The target is a MaoC-like domain-containing protein from Rhodococcus.

Target sequence: MAAEIVTIASLRVGDTATRRFVVDASAVDAYADLSDDHNPIHVDAEYAASTPFGRRVAHGMLVAGYVQSALTSLVAPGGVSKSYALELHAPTFVDSVVDATMTCVEADPRTGRAHFDVKITEVDTGTVVISGQAVVAFKKSAPGG

Starting antibody Fv, numbered sequentially along its heavy (H:) and light (L:) chains, with target residues left unprefixed: VH: QVQLQESGPGLVKPSETLSLTCTVSGFPVNSAGNHWVRQAPGKGLEWLGVIRTNGETNYNTPFTSRLTISVDTSKNQFSLKLSSVTAADTAVYYCARYGSSALAHWGQGTLVTVSS VL: EIVLTQSPDFQSVTPKEKVTITCRASQSVSIALHWYQQKPDQSPKLLIKHISKLVSGIPSRFSGSGSGTDFTLTINSLEAEDAATYYCQQDTIGTSTFGQGTKLEIK

Folding the sequences together gives this model.
């Protein structure tokens, strides 16, 4: 076992993790294949150029999924995602760079649940492209610890 | 294509406010993040802060009480105000702008001396 | 605050040789690590972004590598014009810091 098990007791309100991702064409194409979502706005540069967007757009759920990497850095091993509630505010264009940030806003030892604010921000502009909440479940802390 | 030029007084008295302006050419000032960086004589680069396209600012921790960065879209400029200056604030001040997710565009720099 | 520590502070180098400069972060910076060149009396110039992405117009003798906390800038066949001070920079967590710099001089 390479890493110490994370428990609810090891989290503090304000604990934050951020991870950066380049959303390049290869990532979008791979996600299209994985998800079987080949909407031409994502995968066809000529079609995308003809739309009001003018460029290829990444799948909203690909970009949202980057939150899981930041979450893992705070809660793994030990924490398991219970729920995500996210709102997509703006498109993410292919070749954008984004920061995915998780911030602990509540950790309740009685329920074994921790709540996180989620934010995904485009680096060049500072635009919040996705925001929301995540809940992570832990096994309750062992007594005397 | 993108050009940045710093302007402002080269001499500021201790305890006063240092005020600089950066004029942006080639793109709207509010189309990317705009940064200030300084370099004391013979020393390394020190990041001061950023104003983002939505008006949000982030400042380097030592400067949070003294630094204000603002934007004037009508003049295509962004500005720096640093209050309560001392001799330690003597430096070359650079404006810089994000391009392709890093500081790709820099002004020429302007020396500001803090002296009685 | 994330501290970036470069090594060496200074290096005297011979043209055509390989030069390696290191940057160590006090905590992980993900891929948010960039390299700049500054020649005397000039503004900094972006060389490499996100660890290893060479900026358009920068000679291919420059390369970057590393992950997490340990990063390297390499000049594979040094040219006289590469005499300069080199800085690493991180821009994770909403703020940014620079390393203290590495000065290269030609022997």
């Amino acid at each position: 076992m390479a890493a110490e098990i994370v428990t609810i007791a090891s989290l503090r309100v304000g604990d934050t993790a951020t991870r950066r991702f380049v959303v390049d064409a290869s990532a979008v194409d791979a996600y299209a294949d994985l998800s079987d979502d080949h909407n031409p706005i994502h995968v066809d540069a000529e079609y995308a150029a003809s739309t009001p967007f003018g460029r290829r757009v990444a799948h909203g759920m690909l970009v949202a999924g980057y939150v899981q990497s930041a979450l893992t850095s705070l809660v793994a091993p030990g924490g398991v995602s219970k729920s995500y509630a996210l709102e997509l505010h703006a498109p993410t264009f292919v070749d954008s760079v984004v920061d995915a940030t998780m911030t602990c806003v509540e950790a309740d030892p009685r329920t074994g649940r921790a709540h996180f604010d989620v934010k995904i921000t485009e680096v060049d502009t500072g635009t919040v492209v996705i925001s929301g909440q995540a809940v992570v479940a832990f096994k309750k802390s062992a007594p005397g610890g | 294509q993108v050009q940045l030029q710093e302007s402002g007084p080269g001499l500021v008295k201790p305890s006063e406010t240092l005020s600089l302006t950066c004029t942006v050419s080639g793109f709207p000032v509010n189309s990317a993040g705009n940064h200030w960086v300084r370099q004391a004589p013979g020393k390394g680069l020190e990041w001061l802060g950023v104003i983002r396209t939505n008006g949000e600012t982030n400042y380097n921790t030592p400067f949070t009480s003294r630094l204000t960065i603002s934007v004037d879209t009508s003049k295509n400029q962004f500005s720096l105000k640093l209050s309560s200056v001392t001799a330690a604030d003597t430096a070359v001040y650079y404006c810089a702008r994000y391009g392709s997710s890093a500081l790709a565009h820099w002004g020429q720099g302007t020396l500001v001396t803090v002296s009685s | 605050e994330i501290v970036l520590t470069q090594s060496p502070d200074f290096q005297s180098v011979t043209p055509k040789e390989k030069v390696t400069i290191t940057c160590r972060a006090s905590q992980s910076v993900s891929i948010a690590l960039h390299w700049y060149q500054q020649k005397p009396d000039q503004s900094p110039k972006l060389l490499i972004k996100h660890i290893s992405k060479l900026v358009s117009g920068i000679p291919s003798r420059f390369s970057g590598s590393g992950s997490g906390t340990d990063f390297t800038l390499t000049i594979n066949s040094l040219e006289a014009e590469d005499a300069a001070t080199y800085y690493c920079q991180q821009d994770t967590i909403g703020t940014s810091t620079f390393g203290q710099g590495t000065k290269l001089e030609i022997k």

All structures and binding effects here are model predictions, and experiments might show something different.

## Step 1: H:R52W

H:Arg52, in CDR-H2, rests against Gly126 in a target loop, and the edit makes it a tryptophan. Predicted binding is improved, and this variant becomes the baseline. The indole lies against Thr125 as well as Gly126. A glycine leaves its backbone exposed, and a broad, flat ring probably covers that surface better than a flexible arginine does.

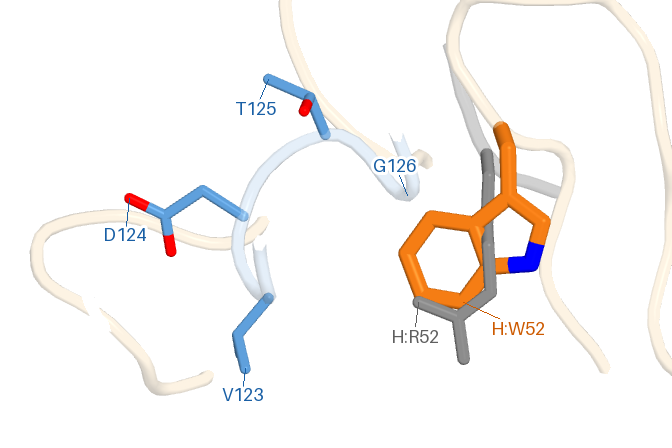
H:R52W beside the target loop from Val123 to Gly126, with the old side chain in gray, the new one in orange and target residues in blue. Throughout, dashed lines are the polar contacts of just the one model drawn; the description keeps to bonds found in a majority of the models.

## Step 2: L:H34G and L:H50A

Two histidines are cut back together. L:His34 in CDR-L1 only grazes Arg20, while L:His50 in CDR-L2 hydrogen-bonds to Arg20 and lies against both it and Val97. The variant ranks far lower and is set aside. It cannot be placed reliably on the target, so there are no new contacts to read. Losing the L:His50 contacts is a plausible cause, but a glycine at L:34 could also loosen the binder's own structure.

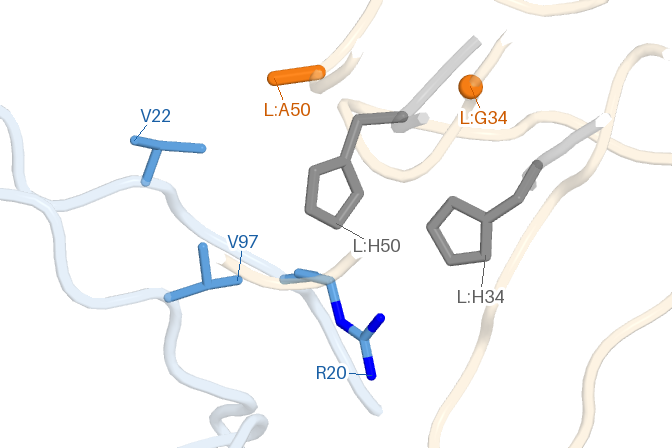
L:H50A and L:H34G, shown with target Arg20, Val22 and Val97.

## Step 3: H:Y98H

In CDR-H3, H:Tyr98 sits against Val123 and Asp124. With histidine in its place, predicted binding is essentially unchanged, and the baseline keeps the tyrosine. The smaller ring touches the same residues and adds a hydrogen bond to Asp124. That bond may only just repay the lost ring surface and the cost of stripping water from the carboxylate.

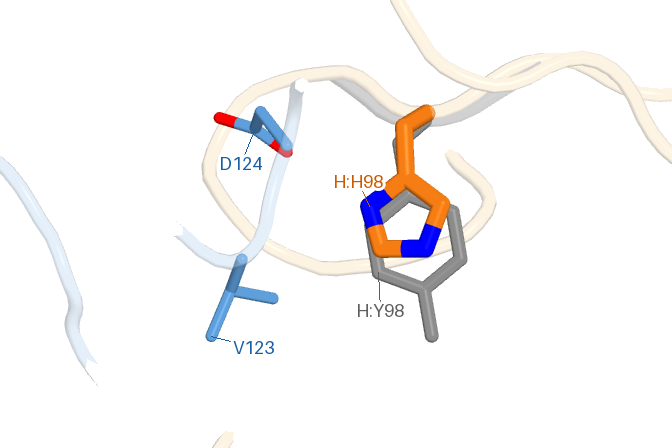
H:Y98H next to target Val123 and Asp124.

## Step 4: H:T53N

This edit puts asparagine at H:Thr53, a CDR-H2 residue that nestles against Thr125, pairs with it backbone to backbone, and hydrogen-bonds to its main chain through the hydroxyl. The modelled interaction gets weaker, so threonine stays. Asparagine preserves the backbone pairing and the packing, but its side chain bonds to Thr127 instead. The short, branched threonine probably holds its polar group in place at less cost than the more mobile amide.

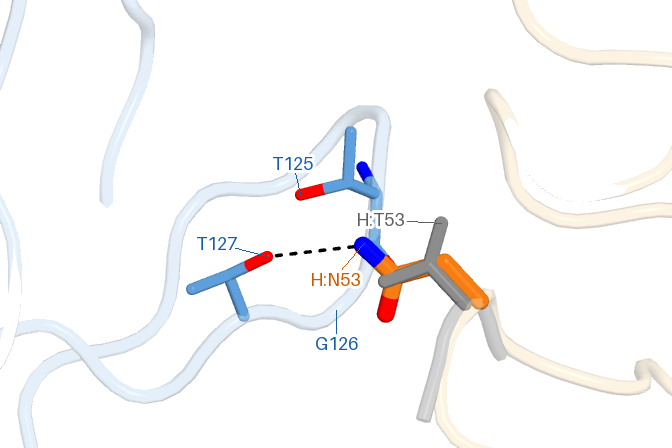
H:T53N with target Thr125, Gly126 and Thr127.

## Step 5: H:S101G

H:Ser101 in CDR-H3 touches Val97 and uses its backbone to hydrogen-bond to Asp124. Trimming it to glycine is predicted to stabilize the complex, and the edit is carried forward. Its contact with Val97 goes, the bond to Asp124 remains, and L:His50 now reaches Val22. Removing the side chain may let the surfaces settle closer, or let the loop adopt a more comfortable backbone conformation.

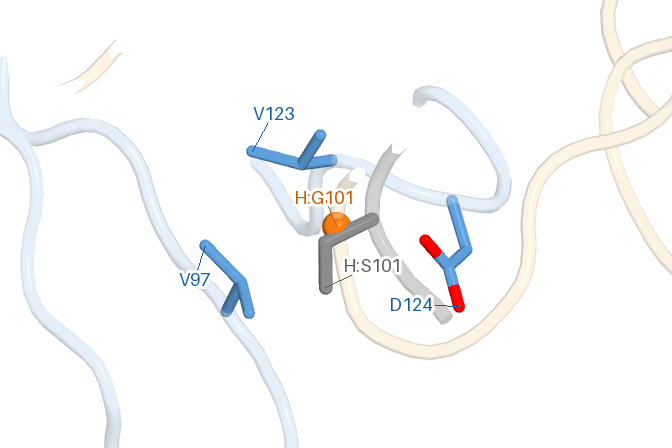
H:S101G among target Val97, Val123 and Asp124.

## Step 6: H:W52M and L:I31Y

Methionine replaces H:Trp52, which covers Thr125 and Gly126, and tyrosine replaces L:Ile31, which flanks Arg20 from CDR-L1. Predicted binding is sharply reduced, and neither edit is kept. Both new residues touch the same partners as before, but the hydrogen bond from L:Ser30 to the Arg20 backbone disappears, as does the one between the L:Asp91 backbone and Arg20. The bulky tyrosine may be nudging the light chain out of register, although losing the indole could also contribute.

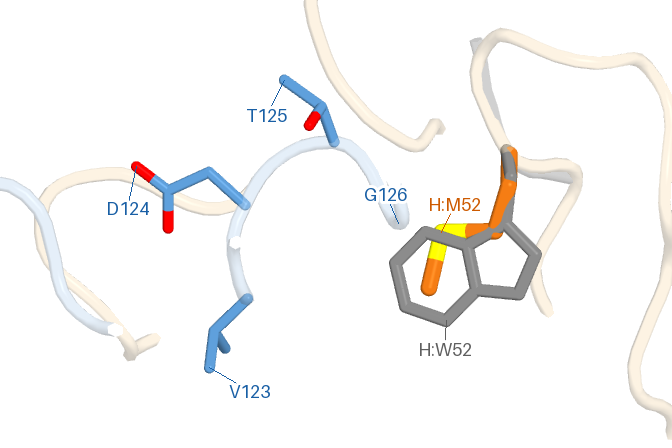
H:W52M against the target loop from Val123 to Gly126.

## Step 7: L:H50W

In the baseline, L:His50 is in contact with Arg20, Val22 and Val97. Enlarging it to tryptophan is predicted to impair binding severely, and the histidine is retained. No dependable bound arrangement emerges for this variant. The likeliest reading is that the space between these strand residues accommodates an imidazole but has too little room for an indole.

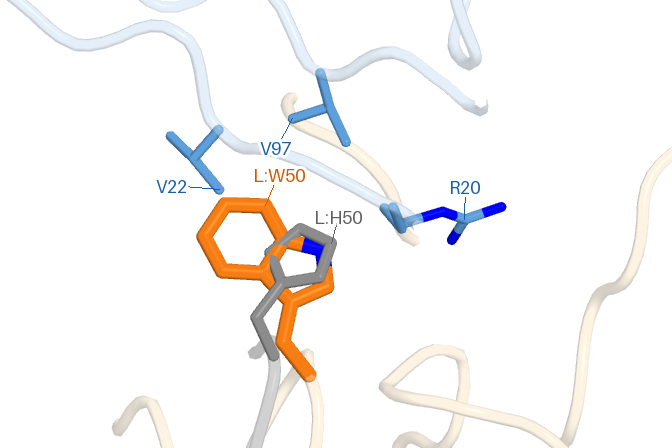
L:H50W with target Arg20, Val22 and Val97.

## Step 8: L:D91R

L:Asp91 in CDR-L3 forms a salt bridge with Arg20 and also hydrogen-bonds to it through its own backbone. With arginine here, the design ranks far below the baseline and is dropped. Its position on the target is uncertain, but the chemistry suggests a reason: the edit removes the countercharge for Arg20 and puts a longer, positively charged side chain beside it.

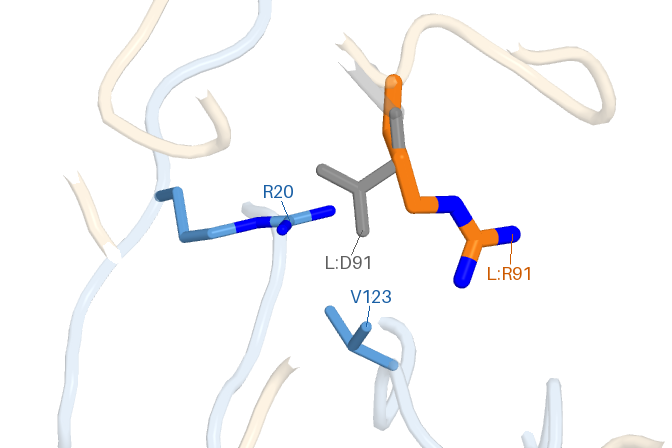
The L:D91R variant superimposed on the baseline pose, with target Arg20 and Val123.

## Step 9: H:G99T

H:Gly99, in CDR-H3, makes only glancing contact with Asp124. Changing it to threonine leaves predicted binding about where it was, so the baseline stands. The threonine is just as marginal to the interface. There seems to be room for a small side chain here, but little for it to engage.

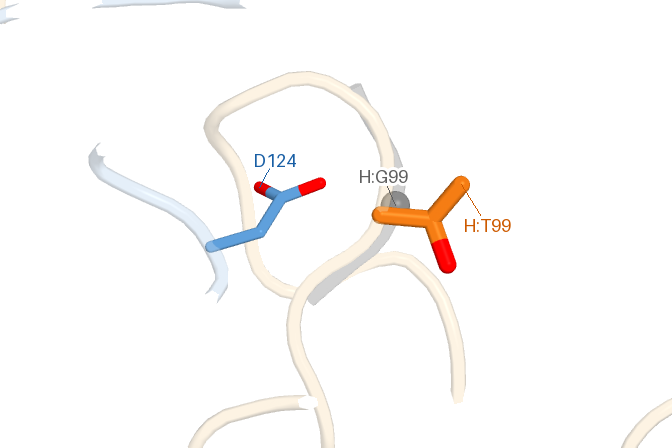
H:G99T near target Asp124.

## Step 10: H:G33R

Arginine goes in at H:Gly33 of CDR-H1, whose main chain hydrogen-bonds to the main chain of Asp124. The edit is predicted to destabilize the complex greatly and is not adopted. The model finds no convincing way to seat this variant. Although an arginine near an aspartate looks attractive, backbone pairing demands a close approach, which probably leaves no space for a long side chain.

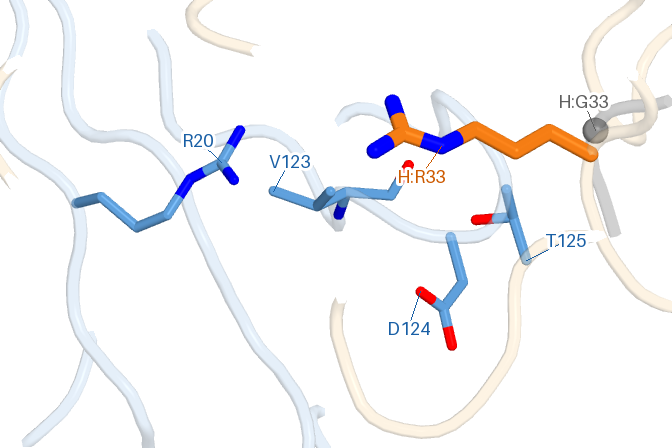
The H:G33R variant overlaid on the baseline pose, with target Arg20, Val123, Asp124 and Thr125.

## Step 11: H:S31Q

Also in CDR-H1, H:Ser31 just brushes Thr125. The glutamine variant ranks level with the baseline, which keeps its serine. Despite the extra reach, glutamine makes no more of the contact with Thr125, as one would expect of a rim position that faces mostly solvent.

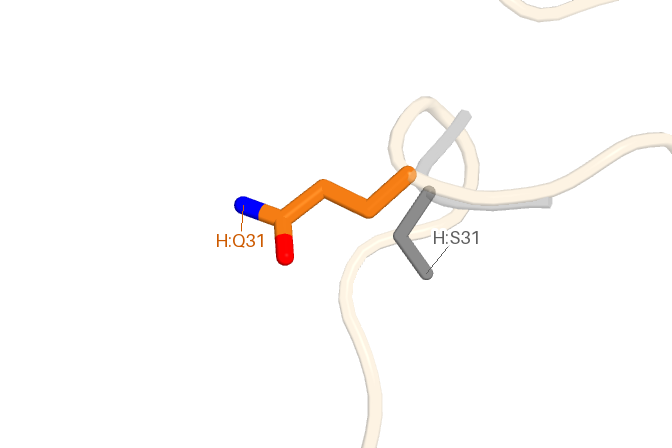
H:S31Q, with no target residue near enough to be drawn.

## Step 12: H:A32R

The neighbouring H:Ala32 lies at the fringe of Asp124 and Thr125, and becomes arginine. Predicted binding is effectively unchanged, and alanine remains. The arginine does lean on Asp124 and forms a salt bridge with it, so the contacts alone do not explain the result. Perhaps ordering and desolvating the long side chain costs as much as the ion pair returns.

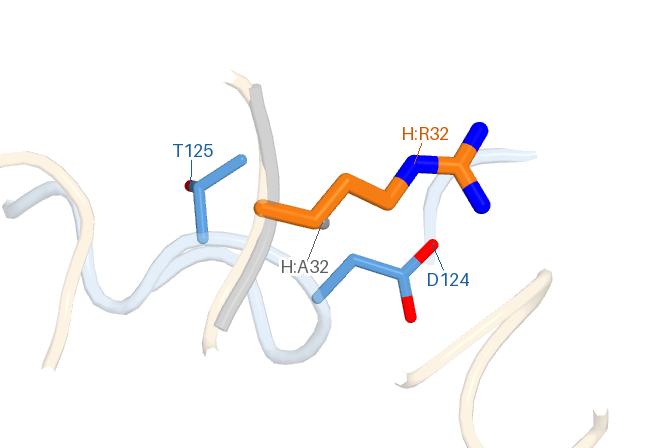
H:A32R beside target Asp124 and Thr125.

## Step 13: H:Y98H and L:T92L

Histidine again replaces H:Tyr98 against Val123 and Asp124, this time together with leucine at L:Thr92, a CDR-L3 residue with no consistent target contact. The modelled interaction gets stronger, and both edits enter the baseline. H:His98 keeps the tyrosine's partners and hydrogen-bonds to Asp124, L:Leu92 reaches Thr18, and L:His50 loses touch with Val22.

Since the histidine alone made no real difference in step 3, the leucine's new nonpolar contact is the likelier source of the gain. The baseline has changed since then, however, and the leucine is not tested alone.

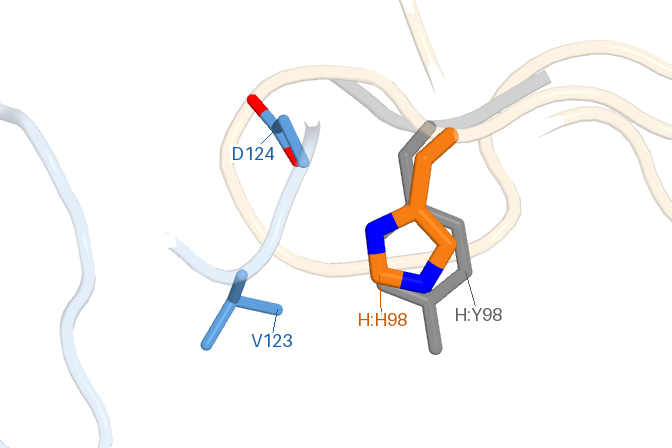
H:Y98H, one of the paired edits, with target Val123 and Asp124.

## Step 14: L:I93G

Next along CDR-L3, L:Ile93 also rests on Thr18. With glycine here the design ranks higher and becomes the baseline. The side-chain contact is gone, and the backbone of L:Gly93 now hydrogen-bonds to target Asp99. Glycine probably lets the loop turn its main chain toward the carboxylate, while L:Leu92 continues to cover Thr18.

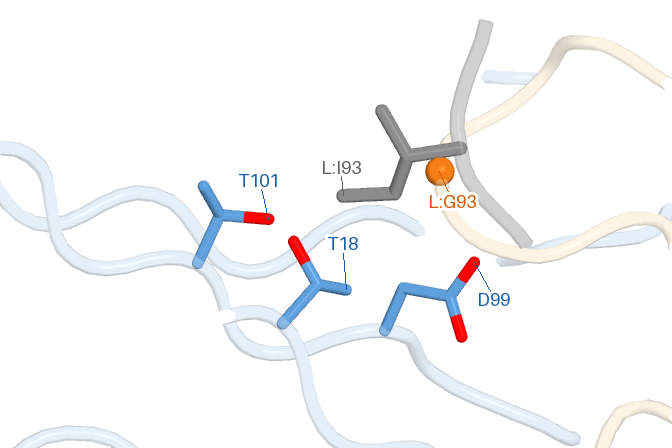
L:I93G with target Thr18, Asp99 and Thr101.

## Step 15: H:H98Y and L:A32G

H:His98, which touches and hydrogen-bonds to Asp124, returns to tyrosine, while L:Ala32, set against Arg20 in CDR-L1, becomes glycine. Predicted binding is reduced, and the baseline holds. The tyrosine contacts Val123 and Asp124 without the hydrogen bond, and the glycine scarcely reaches Arg20. Given that the two rings were comparable in step 3, the missing methyl group is the stronger suspect, though this step does not separate the edits.

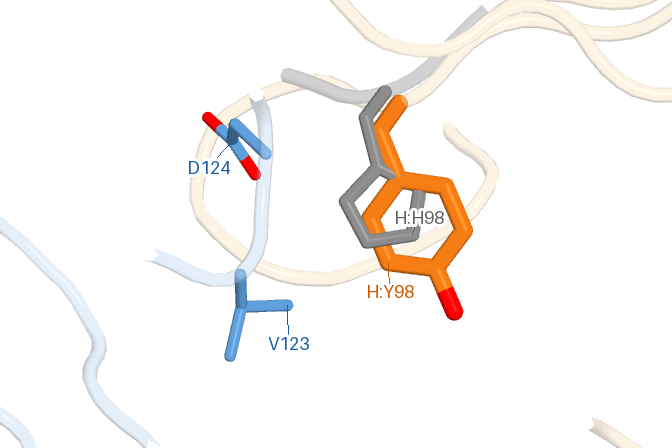
H:H98Y alongside target Val123 and Asp124.

## What the target wants from a binder

The best design overall is the one from step 14, carrying H:R52W, H:Y98H, H:S101G, L:T92L and L:I93G. It ranks far higher than the start, and its interface is modelled with confidence.

Final sequence: VH: QVQLQESGPGLVKPSETLSLTCTVSGFPVNSAGNHWVRQAPGKGLEWLGVIWTNGETNYNTPFTSRLTISVDTSKNQFSLKLSSVTAADTAVYYCARHGSGALAHWGQGTLVTVSS VL: EIVLTQSPDFQSVTPKEKVTITCRASQSVSIALHWYQQKPDQSPKLLIKHISKLVSGIPSRFSGSGSGTDFTLTINSLEAEDAATYYCQQDLGGTSTFGQGTKLEIK

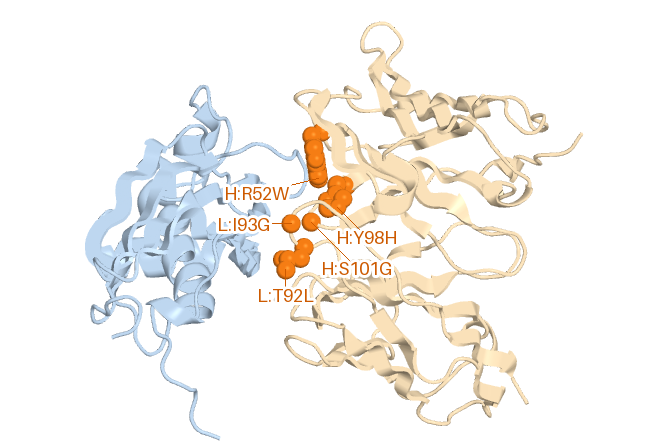
The whole final complex, with the target in pale blue, the binder in pale orange and the side chains that differ from the start as orange spheres.

The heavy chain holds the target loop from Asp124 to Gly126, largely through backbone hydrogen bonds. Here the predictions favor glycine at H:33 and H:101, which bond to Asp124 along with the backbone of H:Ser100. They also favor threonine at H:53 for its bond to the Thr125 main chain, and a broad aromatic ring at H:52 over Thr125 and Gly126. At H:98, histidine adds a hydrogen bond to Asp124, though tyrosine does about as well in the direct comparison.

The light chain gathers around Arg20 on the target's strands. The preferred arrangement has an acidic residue at L:91, histidine at L:50, and the aliphatic L:Ile31 and L:Ala32 alongside, with L:Ser30 bonding to the Arg20 backbone. Leucine at L:92 covers Thr18, and glycine at L:93 extends the interface to target Asp99.

The predictions argue against a positive charge at L:91, large side chains at H:33 or L:50, and asparagine at H:53. Paired edits that hollow out or crowd the surroundings of Arg20 also fare poorly. The larger polar side chains tried at H:31, H:32 and H:99 bring no predicted benefit, even when a salt bridge forms, so a close fit appears to matter more on this surface than extra polar contacts at the rim.